Side-chain swaps in a minibinder against a Moraxella exonuclease domain-containing protein

Target sequence, possibly one domain of the full protein: MNISAHALILDTETTGTKDPHVTEIAWLEIDTLLMPTGQHFNARFNPQKPIKYGASKVTGIYDEDVAECPPHTSFVMPQITYLIGHHISYDLSVLKNAGVDISNIKPICTCILARKFFGELPKFGLGALLTHFYPDDKQTYEMHAHGAYFDVLFTHKVLMALNERIEADDFETLFLNCLPKTMPFGKHKGKEFKDIPPDYKRWLARQDIDIALKMALEC

Starting binder: MSKAEELRRLTERAEERLASLIESVRTGSGGVPFPSDKEREDLEELLVSRFRDWVEYMARRLA

The two are predicted to dock like this:
Amino acid sequence: MNISAHALILDTETTGTKDPHVTEIAWLEIDTLLMPTGQHFNARFNPQKPIKYGASKVTGIYDEDVAECPPHTSFVMPQITYLIGHHISYDLSVLKNAGVDISNIKPICTCILARKFFGELPKFGLGALLTHFYPDDKQTYEMHAHGAYFDVLFTHKVLMALNERIEADDFETLFLNCLPKTMPFGKHKGKEFKDIPPDYKRWLARQDIDIALKMALEC
Amino acid sequence: MSKAEELRRLTERAEERLASLIESVRTGSGGVPFPSDKEREDLEELLVSRFRDWVEYMARRLA
């Protein structure tokens, strides 16, 4: 398998925002033309902790729905370099909680790309972007939002619309456009990474920080 | 190869991949759950819509 030629669009449903464990995972594999390859996945998992009421209300997934499902730690992540999603860093943290080694996965966030290239838009939620680019999908989104596989398909449509303007020819270009350009916090906030002492960057890269920031420090 | 020929070839490939995805949705193969007939039908419709959108996207990229 050519890992650099393919990417996954992935979405998770979870137990809630605090220490999230996954209840549903979906992904769709695409090539560099953003064309689906024919490989996809969708399954529910026992998160092995209670699902918060607010999460169940949003997702329609309750404890009894997943009680007999395989444990969340049984998910097998395909070997890939690029992972695409709307707020994908959240999904990466959920995958890490499920035991996936995320250290070499390059995140491509459609929310970050939208903010960067479509900064004139008033809203950057998946539903807002989808209905902006594809108004005819508004009702389908309202009926199926927070279903993992539906959200993967909605994210794929948004990615195509974004790339109309971005005109990227590969996933590395999309990934690099998702990296922070400057330090977002601390004593070097606002500095370009080349202007930050190398020792500070190496020290920070070893901490438990956002994976995109970690990769920006190590580039 | 002309741009029109390239688009035709890519569209045929995309149609084959779409057909495979739709068959998986219809039969439940490939691990995709279908909690209701309505959700399955909506998913199939969304897959077809996405194929059409992808063809239009690629036509503009090749232009």

The 63-residue binder used two helices and their connecting loop. Helix 1 lay along the target's Leu33–Gly38 loop and reached target His40, while the binder's loop met the strand carrying target Asn42. Helix 2 followed the target's helical surface from Tyr149 to Glu164, ending beside its acidic Glu167 and Asp169.

All structures and outcomes here were computed and remain unverified by experiment. Every swap refers to the binder, and each step was compared with the current lead, meaning the best design up to that point.

Step 1. The R13S+L47F+W54I variant was predicted to be a far worse binder than the starting design. Binder Trp54 had rested against target Met35 and Met160 and hydrogen-bonded to the Leu33 backbone. Isoleucine reached target Pro36, His156 and Met160 but could not make that bond. Binder Ser13 only grazed target Met35, while Phe47 added contact with target Tyr149. A weaker hold on the target loop probably hurt, though no swap was isolated.

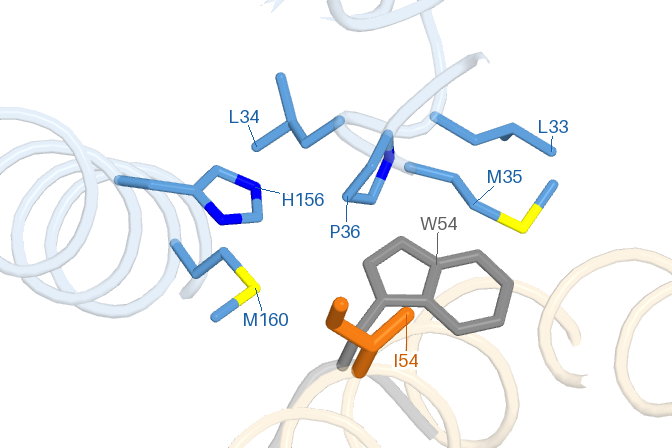
W54I near target Leu33, Met35 and Met160, with the old side chain gray, the new one orange and target residues blue. Throughout, dashed lines are the polar contacts of just the one model drawn; the discussion ignores those that don't recur across predictions.

Step 2. Following L21M+V32Q+P33Q, the target was expected to be bound better than by the starting design. Binder Pro33 had hardly reached target Asn42, whereas Gln33 paired with it backbone to backbone and also contacted target Ala43 and Arg44. Proline lacks a backbone NH, so replacing it plausibly eased that pairing. Binder Gln32 bonded to the target's His40 backbone, and Met21 kept most of leucine's contacts. All three swaps were carried forward.

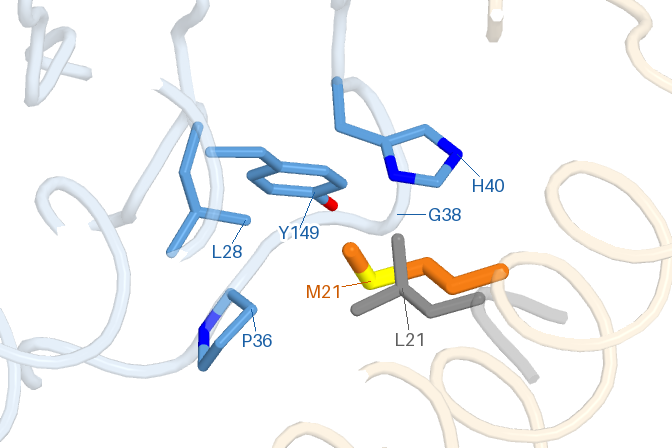
L21M beside target Leu28, Pro36, Gly38 and His40.

Step 3. With Y57F, the complex was predicted to form less readily than with the current lead. The ring stayed against target Met160 and Glu164, but the hydrogen bond to target Asn163 and the contact with Leu34 disappeared. Since only a hydroxyl was removed, that group probably helped in this background.

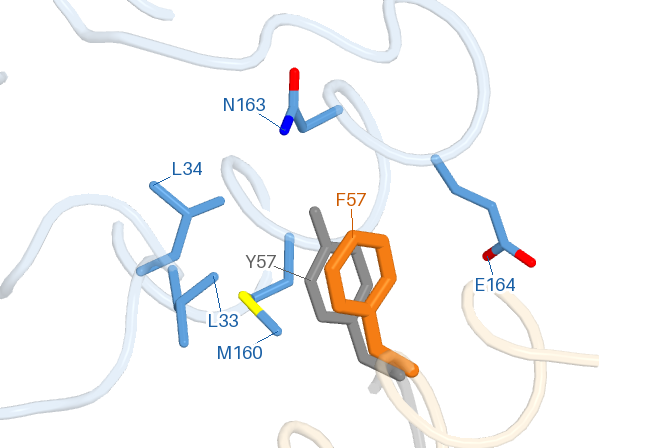
Y57F among target Leu34, Met160, Asn163 and Glu164.

Step 4. With Q33L+Y57F, the modelled complex seemed more loosely bound. Binder Phe57 again lacked the bond to target Asn163. Binder Leu33 merely brushed target Asn42, and its neighbor Gln32 let go of target His40. Leucine has a backbone NH too, so that group alone apparently did not secure the pairing.

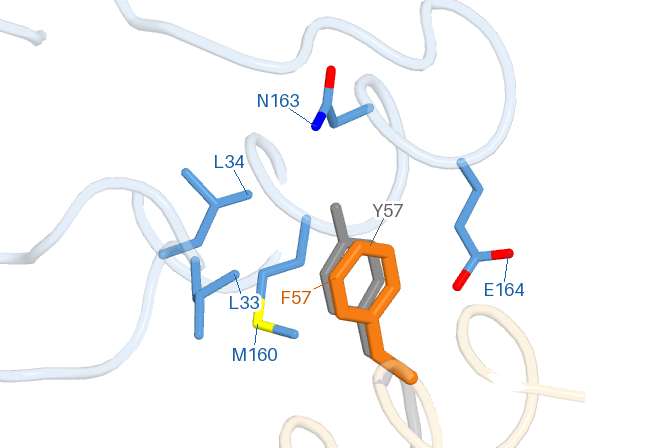
Y57F with target Leu34, Met160 and Asn163.

Step 5. Following Q32S, the complex showed essentially unchanged predicted binding. Serine traded a hydrogen bond to the target's His40 backbone for one to its Asn42 backbone, while binder Phe34 took up contact with target His40 and Phe41. The loop's rearrangement may have compensated for the shorter side chain. The current lead kept glutamine.

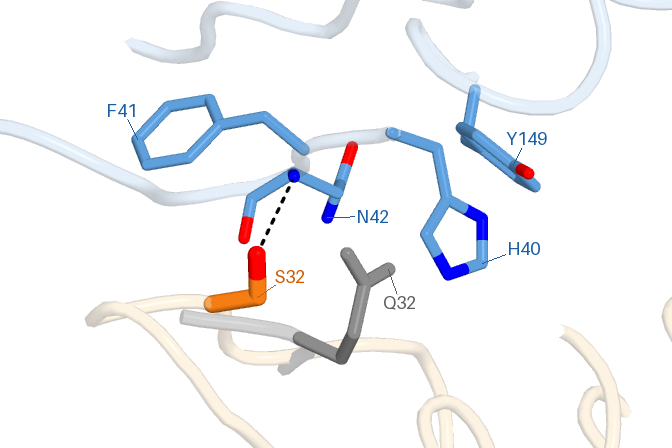
Q32S beside target His40, Phe41 and Asn42.

Step 6. The V25S+E39L+R61V variant was computed to be a far worse binder than the current lead. Binder Arg61 had formed a salt bridge with target Asp169 and hydrogen bonds to the backbone of Glu167 and Ala168. Neither Val61 nor Ser25 of the binder held a lasting contact, although its Leu39 met target Tyr149. Losing the charged anchor was a plausible cause, but the whole binder also sat differently, which made blame hard to assign.

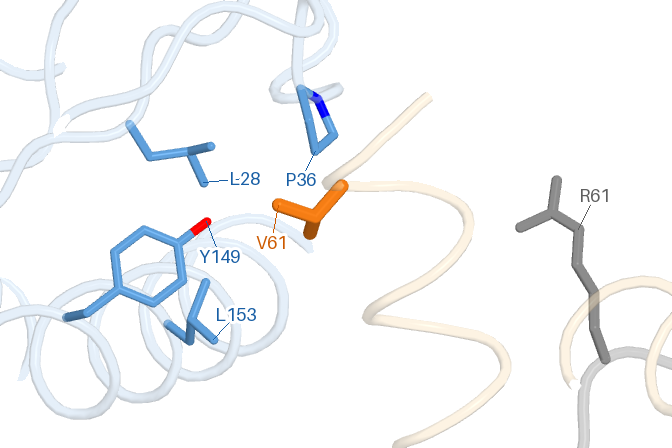
R61V, with the old binder laid onto the new pose and target Leu28, Pro36, Tyr149 and Leu153 drawn.

Step 7. After R13E+A14S+F34Y, the target was expected to be bound about as well as by the current lead. Binder positions 13 and 14 both stayed against target Met35, and Tyr34 added target Asn42 to its contact with Tyr149. The charge reversal at 13 may have been tolerated because its partner was an uncharged methionine. None of these swaps was kept.

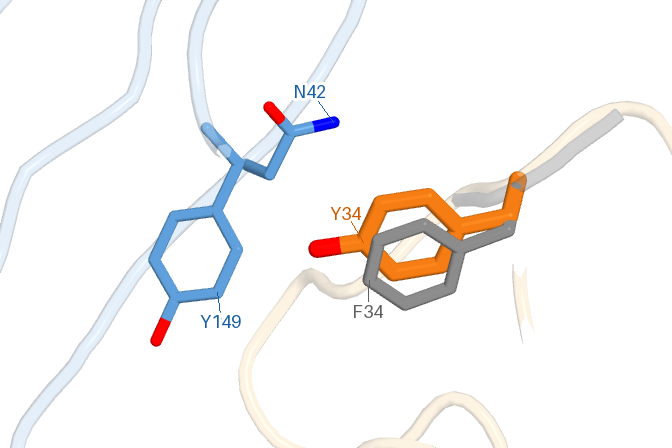
F34Y near target Asn42 and Tyr149.

Step 8. With Q32V, which restored the starting residue, the complex was predicted to form more readily. Valine gave up glutamine's hydrogen bond but still lay against target His40 and Phe41. Nearby, binder Gly31 gained a backbone pairing with target Asn42, and binder Pro35 settled against target Arg44. Valine's branched, nonpolar side chain favors an extended backbone, which may have helped align the loop with the target strand. This variant became the current lead.

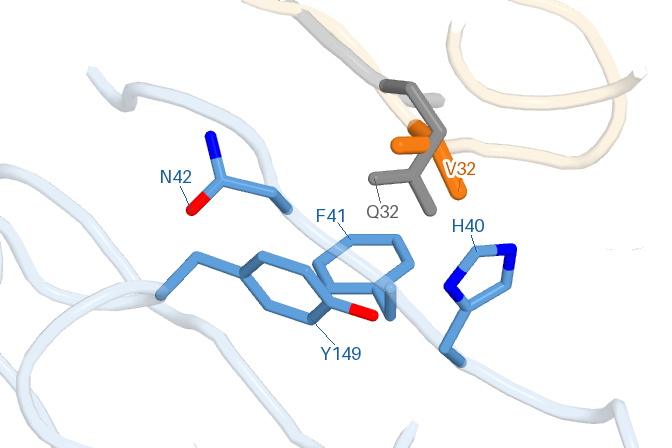
Q32V alongside target His40, Phe41 and Asn42.

Step 9. With Q33E, the modelled complex seemed about as tightly bound. Glutamate preserved the hydrogen bonds to target Asn42. These came from the binder's backbone, which probably explained why a similarly shaped side chain served despite its charge. The current lead retained Gln33.

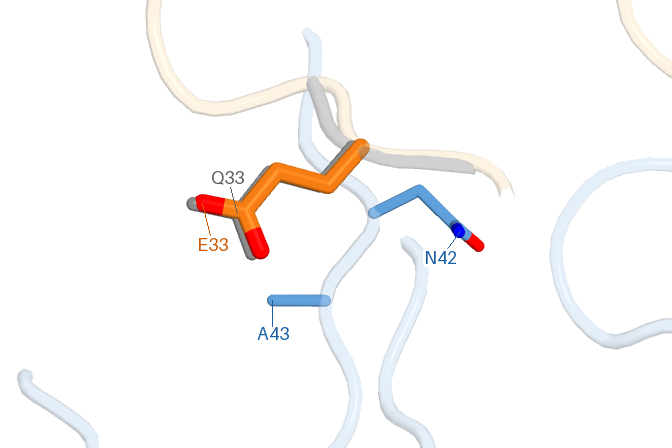
Q33E next to target Asn42 and Ala43.

Step 10. Following L47F+F51V, the complex showed impaired predicted binding. Binder Phe47 kept target Leu153 and added Tyr149, but Val51 no longer reached target Pro36 as phenylalanine had. Binder Leu46 also lost target Phe154. Moving the aromatic bulk one helical turn apparently fitted this hydrophobic patch less well, though either swap could have been responsible.

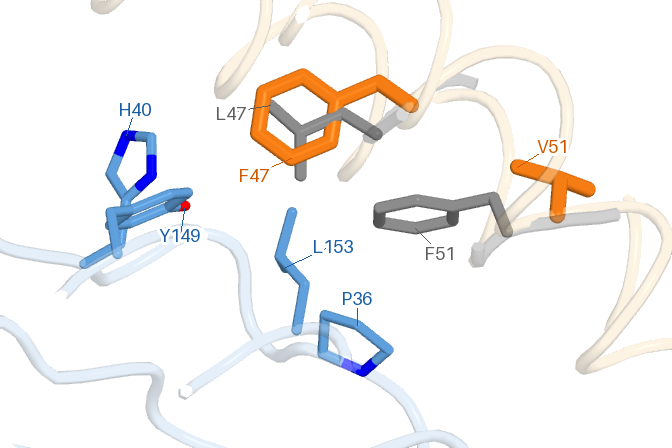
L47F+F51V with target Pro36, His40, Tyr149 and Leu153.

Step 11. The L46I+W54Y+Y57V variant was predicted to be a much poorer binder than the current lead. Binder Tyr54 still covered the target's Leu33–Met35 stretch but lacked the indole's hydrogen bond to its backbone. Val57 retained only target Met160, losing Leu34, Asn163 and Glu164, and binder Ile46 exchanged target Phe154 for Thr140. Binder Leu10 also left the target loop. Shrinking two neighboring aromatics together probably loosened this end of the interface.

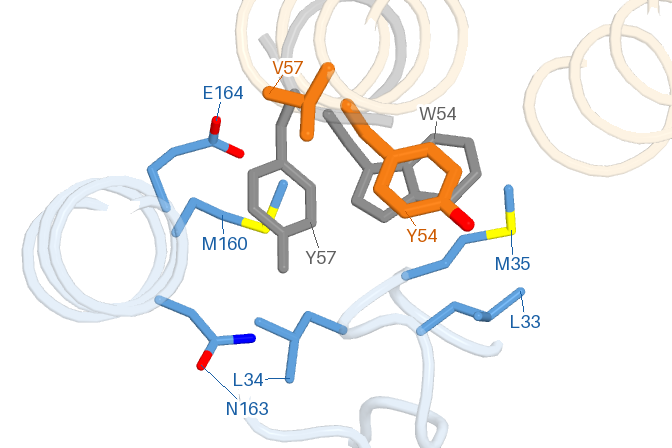
W54Y+Y57V among target Leu33, Leu34, Met35, Met160 and Asn163.

Step 12. Following V32G+Y57I+R60K, the target was expected to be bound far worse than by the current lead. Glycine left no side chain to cover target His40 and Phe41, and binder Gly31 lost its pairing with target Asn42. Ile57 gave up target Leu34 and Asn163. Lys60, though still positive, did not maintain arginine's salt bridge with target Glu164. These scattered losses may have added up.

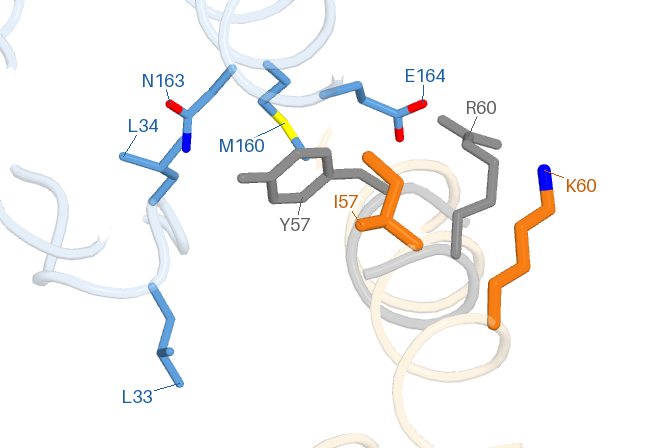
Y57I+R60K near target Leu34, Met160, Asn163 and Glu164.

Step 13. With L43A+R50V, the complex was predicted to form more readily. Binder Arg50 had bonded to the target's Leu153 backbone but placed its positive charge close to target Lys157. Valine fitted against target Leu153, His156 and Lys157 without that repulsion, and binder Ser49 gained a hydrogen bond to the lysine. Ala43 still touched target Tyr149 and Phe150. Charge relief was a reasonable explanation, although neither swap was tested alone. Both entered the current lead.

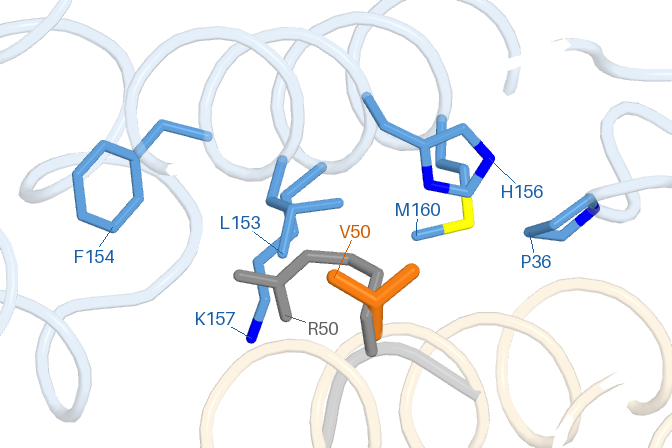
R50V beside target Leu153, His156 and Lys157.

Step 14. With R17A+Y57I, the modelled complex seemed roughly as tightly bound. Alanine removed binder Arg17's salt bridge to target Asp31, but binder Arg13 took over that partner. Ile57 again lost target Leu34 and Asn163. The contacts did not explain why this was tolerated when Y57F alone had hurt. The swaps were not carried forward.

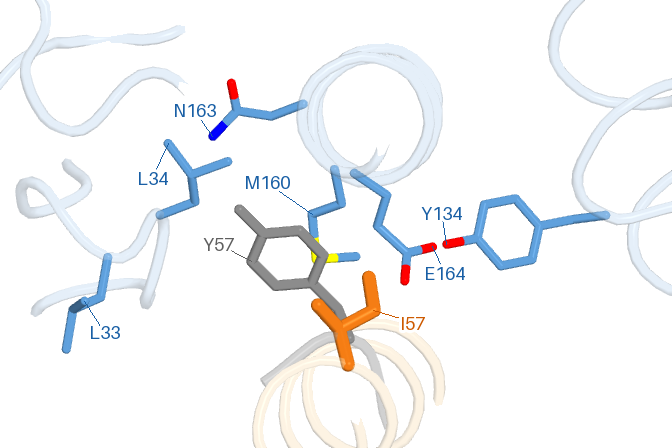
Y57I with target Leu34, Met160, Asn163 and Glu164.

Step 15. Following F34Y+E39D+D53P, the complex showed weaker predicted binding. Contacts at binder positions 34 and 39 hardly changed. Pro53 kept target Tyr134 and removed a like-charge approach to target Asp137, but sacrificed the salt bridge to Lys157. Binder Val50 also lost target His156 and Lys157. Proline interrupts helical hydrogen bonding, so it may have disturbed helix 2 as well.

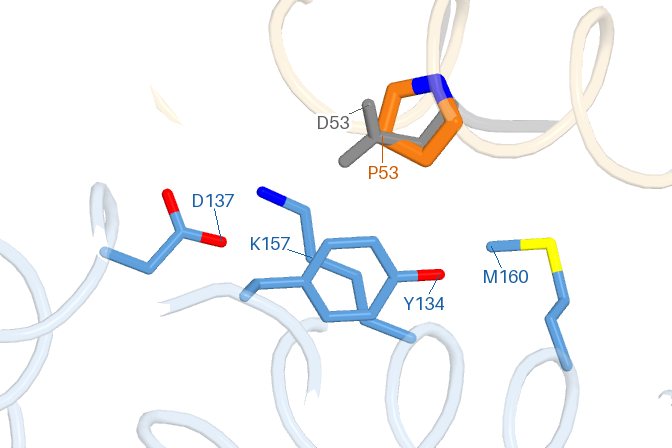
D53P among target Tyr134, Asp137 and Lys157.

Step 16. The D42S+R60H variant was predicted to be about as good a binder as the current lead. Ser42 preserved aspartate's hydrogen bond to target His144 and its contact with Phe150. Binder His60 replaced the salt bridge to target Glu164 with a hydrogen bond and side-chain contact. Polar partners apparently sufficed at both sites, and the current lead stood.

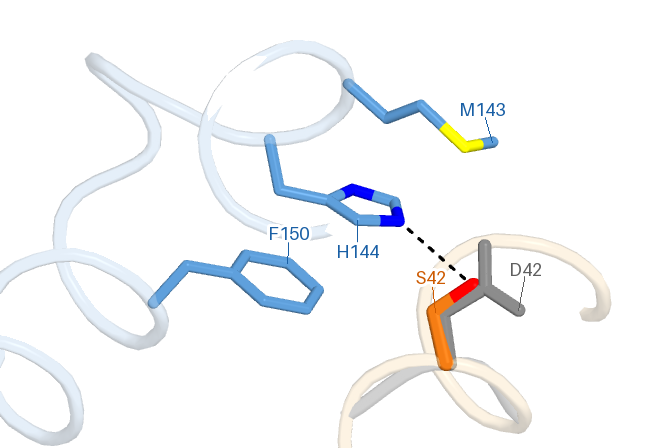
D42S near target Met143, His144 and Phe150.

The best design overall came from step 13. It differed from the start by L21M+P33Q+L43A+R50V and was predicted to bind far better, with a confidently modelled interface.

Final binder: MSKAEELRRLTERAEERLASMIESVRTGSGGVQFPSDKEREDAEELLVSVFRDWVEYMARRLA

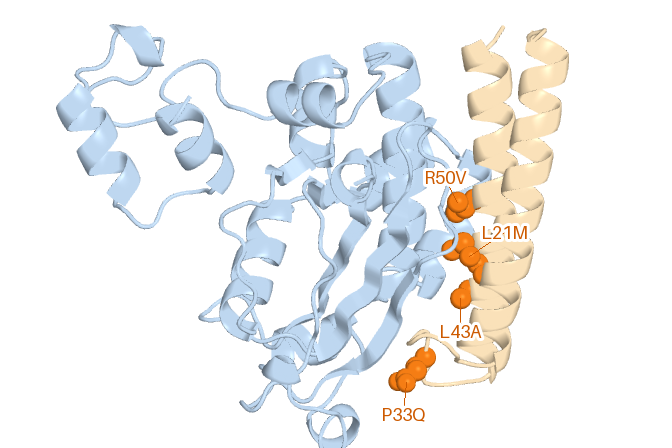
The final complex, with the target pale blue, the binder pale orange and side chains that differ from the start as orange spheres.

For this target, the predictions favored nonpolar binder residues at 46, 47 and 50 around target Leu153, with alanine sufficient at 43 and Phe51 reaching target Pro36. Near target Lys157, they preferred a binder carrying Val50, Ser49 and Asp53. Toward the end of helix 2, the favored binder combined Trp54 and Tyr57, which both packed and hydrogen-bonded, with arginine or histidine at 60 and Arg61 facing target Asp169. Isoleucine at 57 was tolerated in one combination.

In the binder's loop, they favored valine at 32 and glutamine or glutamate at 33, with backbone pairing to target Asn42. Helix 1 covered the target's Met35–His40 stretch and accepted some variation at binder positions 13, 14 and 17. The predictions argued against Y57F and, with less certainty because the swaps came in groups, against glycine at 32, proline at 33 or 53, a positive charge at 50, and smaller side chains at 51, 54 or 61.